The binder, an 89-residue minibinder with three helices, covered a patch of cytochrome c5 from Povalibacter formed by a helical stretch and nearby loops, and also reached toward the start of the target's chain. All structures here were computed, and each effect came from comparing predicted interfaces, not from measurement.

Target sequence: MKLHRLILASGTASLGVLSSGAFSNTPARPADQIYQTYCAVCHATGWNGAPINGIKDDWESRAAAGFDSMLRNVKQGLNTMPPMGTCMDCSDAELQAAIEEMMKF

Starting binder sequence: SRLRLLRLVKEIMDKQQKEIKELTKGLPKKAAEEVMIFFLHQNAPVVNAVLEVDEDEDNEDLEEEVERVMKERMKKVLAFIEEKKKENQ

Structure prediction before any mutation:
């Protein structure tokens, strides 16, 4: 039983990454970090009909429209999905990597 | 199982969303959106903790813990709604 993790979920939710130099050569955050922080609450549960992470059938028709279309939908929002998936400081590369993370079958 | 816990989280979020929508009906659209974003961010750690659960683990104690934690986090969402109501009077 992972009781410690549920109790600790009341702690700080911020995952700070200290990087040297503001605004220059800041590396992209890992895709799994972006997914966990912003996407999983809907895409792990299927809440509001969200396509579920890792379920091929949920993603095939969306993938057929192409990654450019999926990235546009994330940035603009789609139906009940908020713009940027609520990650207003995510780069296009970070958003694309998070989409790819959810499509690893 | 992990899947049962994820389904439980979704069901609780559905009920909580209905309450939030009722409580925010008089708020400006931007304030209501901020409440929903806060609600999502309050529940993300719970989902991530559930994803770490073993698939074959006995879930009865974990279901009670999920319900307890989500109820506690909902109190924070309700307080946030009250702050938004005061800000928009």
């Amino acid at each position: 039983m992972k009781l410690h993790r549920l109790i600790l979920a009341s702690g700080t939710a911020s995952l700070g990454v200290l990087s040297s130099g503001a605004f220059s050569n800041t590396p992209a955050r890992p895709a799994d970090q972006i997914y966990q922080t912003y996407c999983a609450v809907c895409h792990a549960t299927g809440w509001n009909g969200a396509p579920i992470n890792g379920i091929k059938d949920d993603w095939e028709s969306r993938a057929a429209a192409g990654f450019d279309s999926m990235l546009r939908n994330v940035k603009q929002g789609l139906n009940t999905m908020p713009p940027m998936g609520t990650c207003m400081d995510c780069s296009d590369a970070e958003l694309q990597a998070a989409i790819e993370e959810m499509m690893k079958f | 199982s992990r899947l049962r816990l994820l389904r439980l989280v979704k069901e609780i979020m559905d009920k909580q969303q209905k309450e939030i929508k009722e409580l925010t009906k008089g708020l400006p659209k931007k304030a209501a959106e901020e409440v929903m974003i806060f609600f999502l961010h309050q529940n993300a750690p719970v989902v991530n903790a559930v994803l770490e659960v073993d698939e074959d683990e006995d879930n009865e104690d974990l279901e009670e813990e999920v319900e307890r934690v989500m109820k506690e986090r909902m109190k924070k969402v309700l307080a946030f709604i009250e702050e938004k109501k005061k800000e928009n009077q």

The first round replaced the binder's His41 with Gln and Lys71 with Ala. His41, on helix 2, had hydrogen-bonded to the target's Thr86, while Lys71, on helix 3, had no stable contact. Predicted affinity held level. Neither new residue engaged the target, though a new salt bridge from binder Glu57 to target Lys2 may have offset the lost bond.

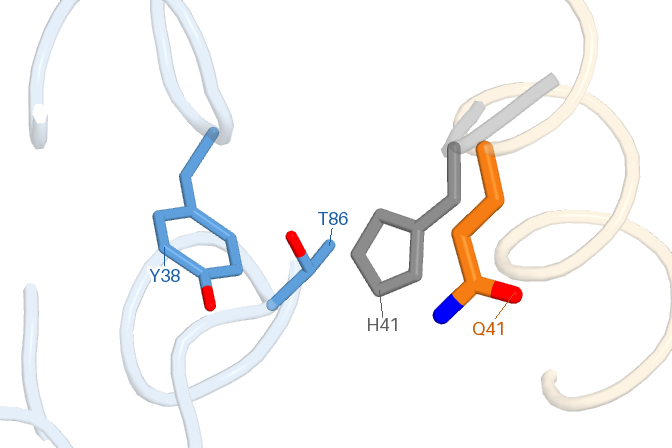
His41 to Gln beside target Tyr38 and Thr86, with the old side chain gray, the new one orange and target residues blue. Dashes in these pictures mark polar contacts in a single prediction; the text goes by what most predictions agree on, which may be fewer bonds.

Next came Ala44 to Pro, in helix 2, where the alanine had grazed the target's Thr37 and Val41. Computed binding went down. The binder shifted, leaving the proline brushing Gln36 and Thr37, and its Lys10, Leu40 and Val47 each lost a contact. Proline lacks a backbone NH and may have distorted this interface helix.

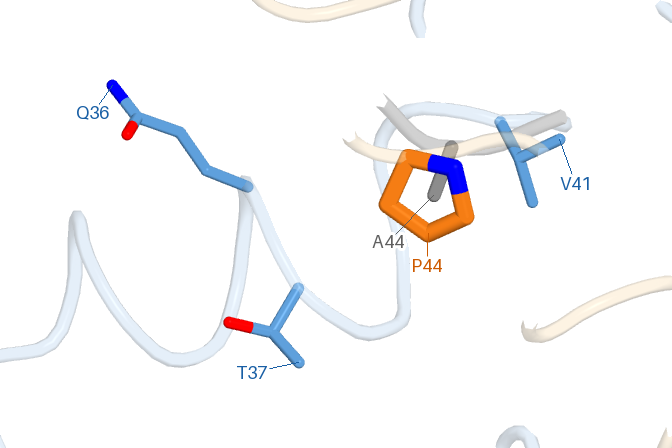
Ala44 to Pro near target Gln36, Thr37 and Val41.

Round three tried Leu40 to Lys on the same helix. The leucine had rested against the target's Val41 and Trp47. The replacement was predicted to diminish binding, and the model could no longer place the binder with confidence. A charged side chain probably suited this nonpolar surface poorly.

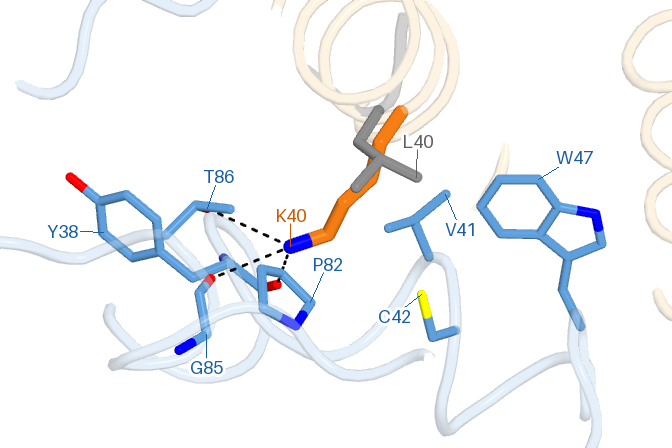
Leu40 to Lys among target residues including Val41, Trp47, Pro82 and Thr86.

His41 to Met was then paired with Leu62 to Ile. The histidine had bonded to target Thr86, and the leucine, on helix 3, had skimmed Met1 and Lys2. Computed binding hardly moved. Met41 found no steady partner and Ile62 only grazed Leu3, suggesting that the starting design depended little on either original contact.

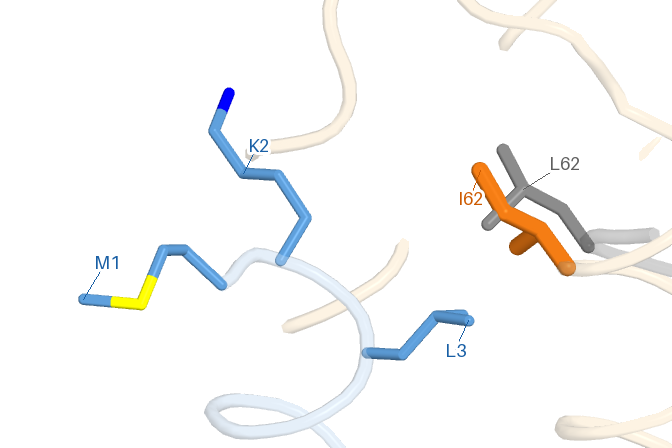
Leu62 to Ile near target Met1, Lys2 and Leu3.

On helix 1, Asp14 to Phe replaced a residue that hydrogen-bonded to the target's Trp47. Predicted affinity fell. Phenylalanine cannot accept a conventional hydrogen bond, and it made only glancing contact with the tryptophan. That loss apparently outweighed new contacts from binder Gln17 to target Asn48 and binder Leu62 to target Leu3.

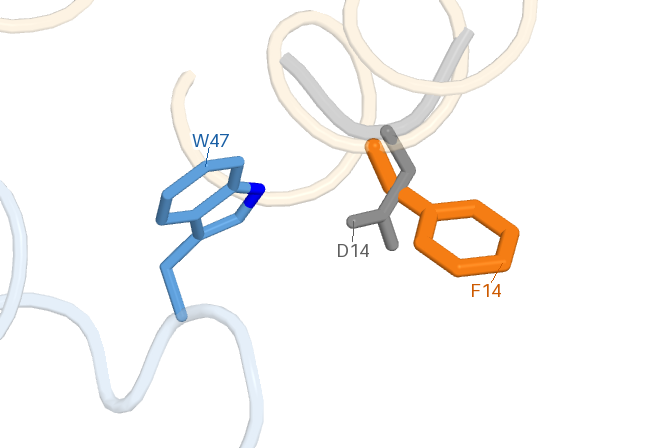
Asp14 to Phe beside target Trp47.

Round six took Glu83 to Leu, at a helix 3 position with no lasting target contact. Predicted binding stayed about the same, likely because the leucine was also out of reach. The starting design remained the running best.

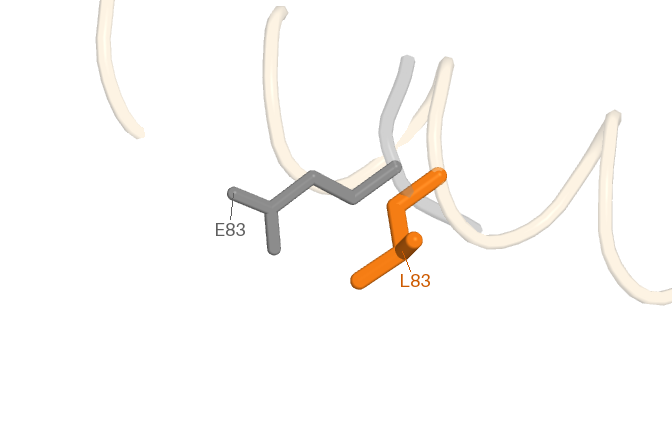
Glu83 to Leu, with no target residue close enough to draw.

Round seven combined Leu6 to Pro with Lys71 to Ala. Leu6, early in helix 1, had lightly touched the target's Ala44 and Thr45, and Lys71 had no steady partner. Computed binding went up sharply, and both replacements entered the running best.

Pro6 merely brushed Thr45 and Ala71 made no stable contact, but the interface changed around them. Binder Lys10 gained a hydrogen bond to the backbone of target Thr45, Gln17 bonded to Asn48, and Glu33 settled against Pro83. Meanwhile Lys10 lost the target's Gly46, and Val47 lost Ala40 and Thr45. The binder may have reseated itself more favorably, though neither replacement was tested alone, so the credit belonged to the pair.

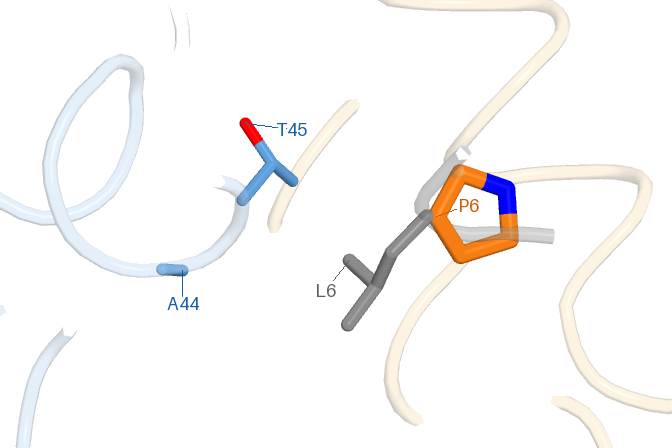
Leu6 to Pro near target Ala44 and Thr45.

Glu65 to Met followed, on helix 3, where the glutamate lay against the target's His4. Predicted affinity was essentially unchanged. Methionine reached the target's Leu3, Leu6 and Ile7 while binder Ala49 lost its contact with Ile7, so the extra nonpolar packing seemed to bring no net benefit.

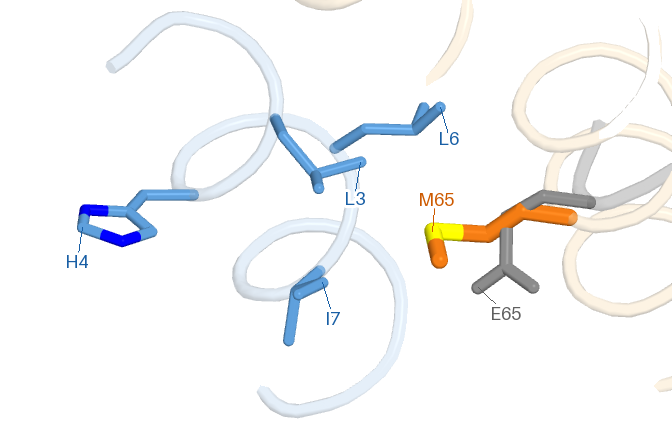
Glu65 to Met near target Leu3, His4, Leu6 and Ile7.

Round nine tried Asp14 to Thr, again replacing the hydrogen-bond partner of target Trp47. This was predicted to boost binding, and Thr14 joined the running best. The bond survived, although binder Leu62 lost contact with target Leu3. Unlike phenylalanine, threonine offered an oxygen, and unlike aspartate, it brought no charge to the edge of a nonpolar patch, which may explain its advantage.

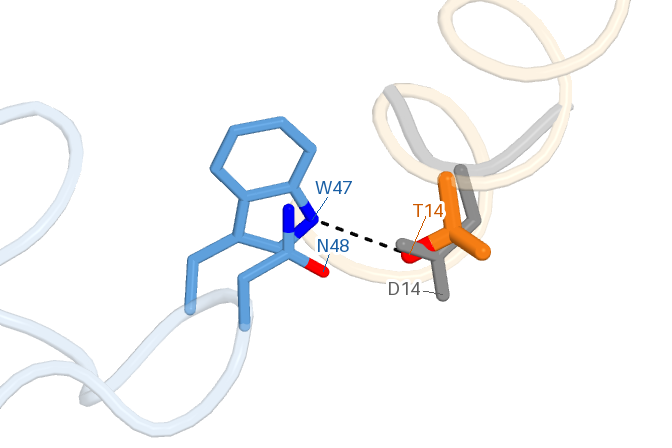
Asp14 to Thr beside target Trp47 and Asn48.

Ala49 to Gln and Val66 to Ile came together. Ala49, on helix 2, had just reached the target's Ile7, while Val66, on helix 3, had no stable contact. Computed binding stayed level, probably because neither new side chain engaged the target.

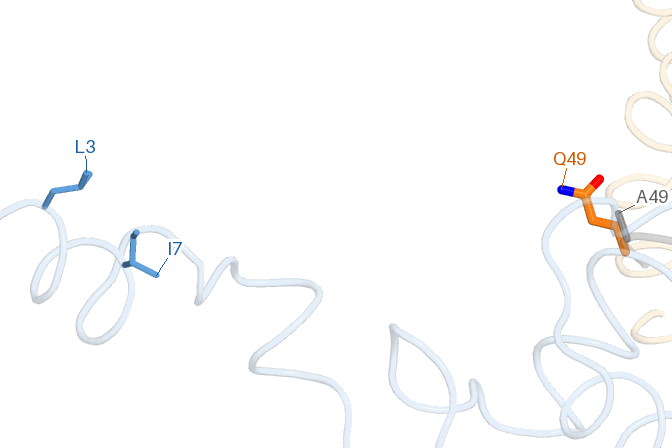
Ala49 to Gln near target Leu3 and Ile7.

Round eleven made the replacement Leu40 to Ile. By then the leucine nestled among the target's Val41, Trp47, Pro82 and Thr86. Predicted affinity fell steeply. Isoleucine touched the same four residues, so the contacts did not explain the drop. It branches closer to the backbone and may have fitted the site or the helix less well. Together with the lysine result, this suggested that shape mattered here as well as nonpolar character.

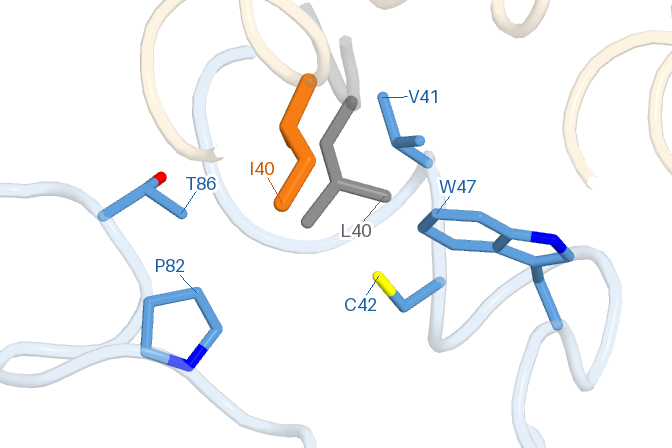
Leu40 to Ile among target Val41, Cys42, Trp47, Pro82 and Thr86.

Leu62 to Ile was then tried alone, with the leucine now lacking any steady target contact. There was no real change in computed binding. The isoleucine only skimmed target Met1, presumably too lightly to matter.

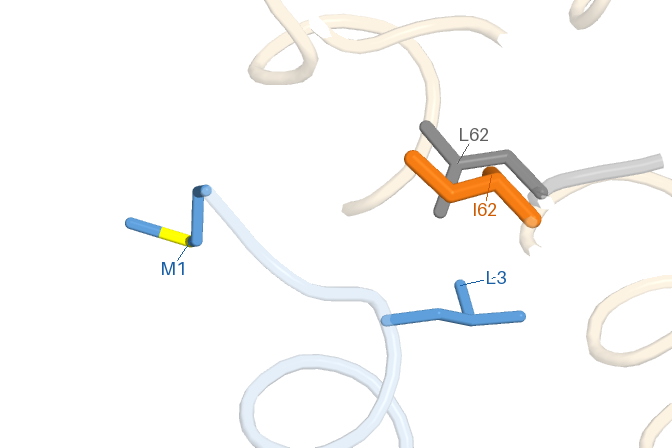
Leu62 to Ile near target Met1 and Leu3.

Val69 to Gln altered another helix 3 residue without a stable partner. Predicted affinity held steady. The glutamine reached target Ile7 and binder Leu62 regained Leu3, again suggesting that contacts near the start of the target's chain counted for little.

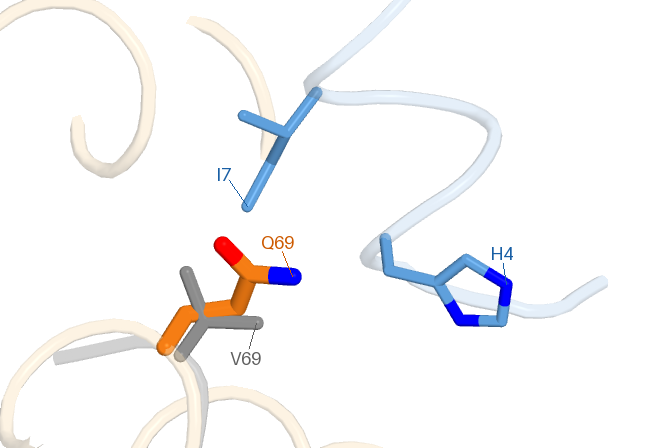
Val69 to Gln near target His4 and Ile7.

Round fourteen joined Gln17 to Asn with Ala49 to Ser. Gln17, on helix 1, had lain against the target's Trp47 and bonded to Asn48, while Ala49 had grazed Ile7. Computed binding was much as before. The shorter Asn17 kept the tryptophan contact but lost the bond, Ser49 met target Leu6, and binder Leu40 added target Cys42. Either the bond was dispensable or these gains balanced it.

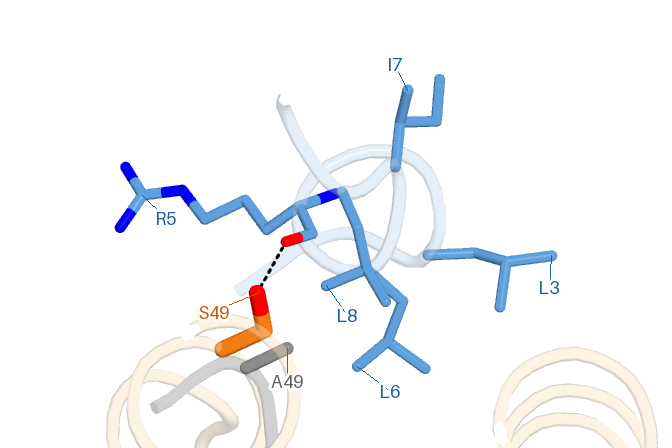
Ala49 to Ser near target residues including Leu6 and Ile7.

Val47 to Met lengthened a helix 2 side chain that sat against the target's Val41. Computed binding went down. Yet methionine kept Val41 and added Thr45, while binder Leu40 gained Cys42 and Leu51 gained Ala44. The contacts gave no explanation, though fitting a long, flexible side chain here may have carried a cost.

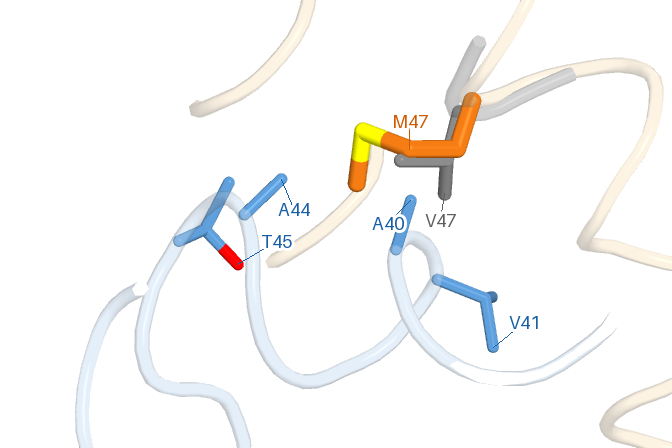
Val47 to Met near target Ala40, Val41, Ala44 and Thr45.

Val50 to Tyr, also on helix 2, replaced a residue with no steady target contact. The change was predicted to diminish binding. Tyrosine made no stable contact either, so any cause was probably indirect, perhaps crowding among the binder's helices.

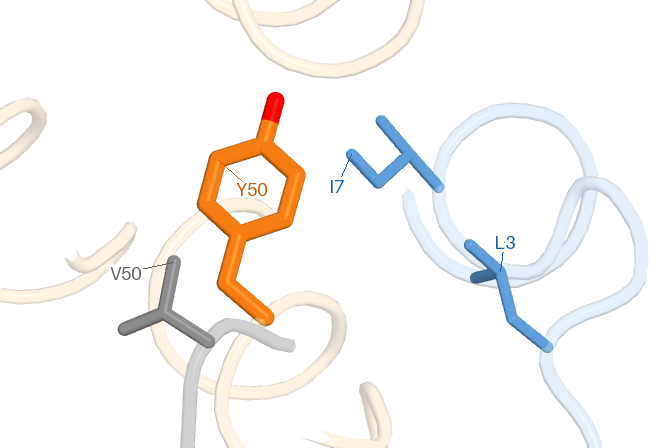
Val50 to Tyr near target Leu3 and Ile7.

Round seventeen tried His41 to Tyr. The histidine now packed against the target's Tyr38 and Thr86 and bonded to both the backbone and side chain of Thr86. Predicted affinity fell. Tyrosine kept the packing and the backbone bond but lost the other. Since glutamine and methionine had given up the Thr86 bond in earlier pairs without apparent cost, either the larger ring fitted poorly or this position mattered more in the rearranged interface.

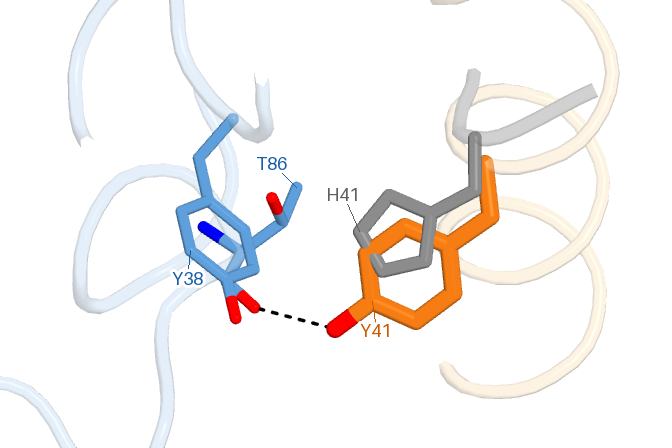
His41 to Tyr beside target Tyr38 and Thr86.

The best design overall came from round nine and carried Leu6 to Pro, Asp14 to Thr and Lys71 to Ala. Its interface was modelled with confidence, and its predicted affinity stood far above that of the start.

Final binder sequence: SRLRLPRLVKEIMTKQQKEIKELTKGLPKKAAEEVMIFFLHQNAPVVNAVLEVDEDEDNEDLEEEVERVMAERMKKVLAFIEEKKKENQ

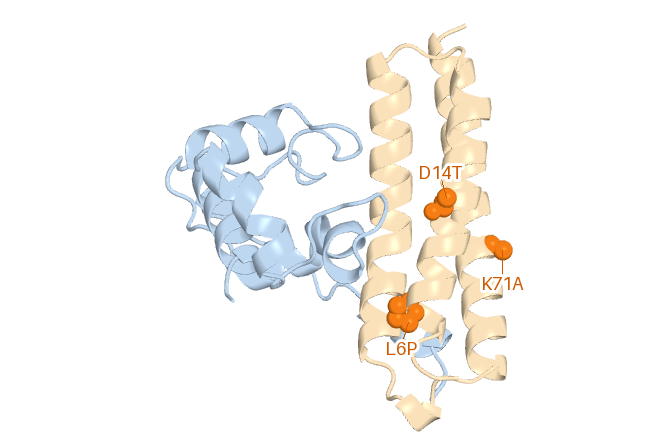
The whole final complex, with the target pale blue, the binder pale orange and side chains that differ from the start as orange spheres.

The predictions favored a binder built around the target's Val41 and Trp47 and the loop holding Pro82 and Thr86. Binder Leu40 touched all four and was best left as leucine. Met13 and Phe39 added nonpolar packing on Trp47, Ile37 covered Pro82 and Thr86, and a compact Val47 suited target Val41. Around this core, the favored design used a small, neutral hydrogen-bonding residue at 14, histidine at 41, and Lys10 and Asn48 bonding to the backbone of target Thr45 and Gln36, respectively. It also kept Pro6 and Ala71 as a pair.

The predictions disfavored lysine or isoleucine at binder position 40, proline at 44, methionine at 47, and large aromatic rings at 14, 41 and 50. Extra contacts with the start of the target's chain brought no computed gain.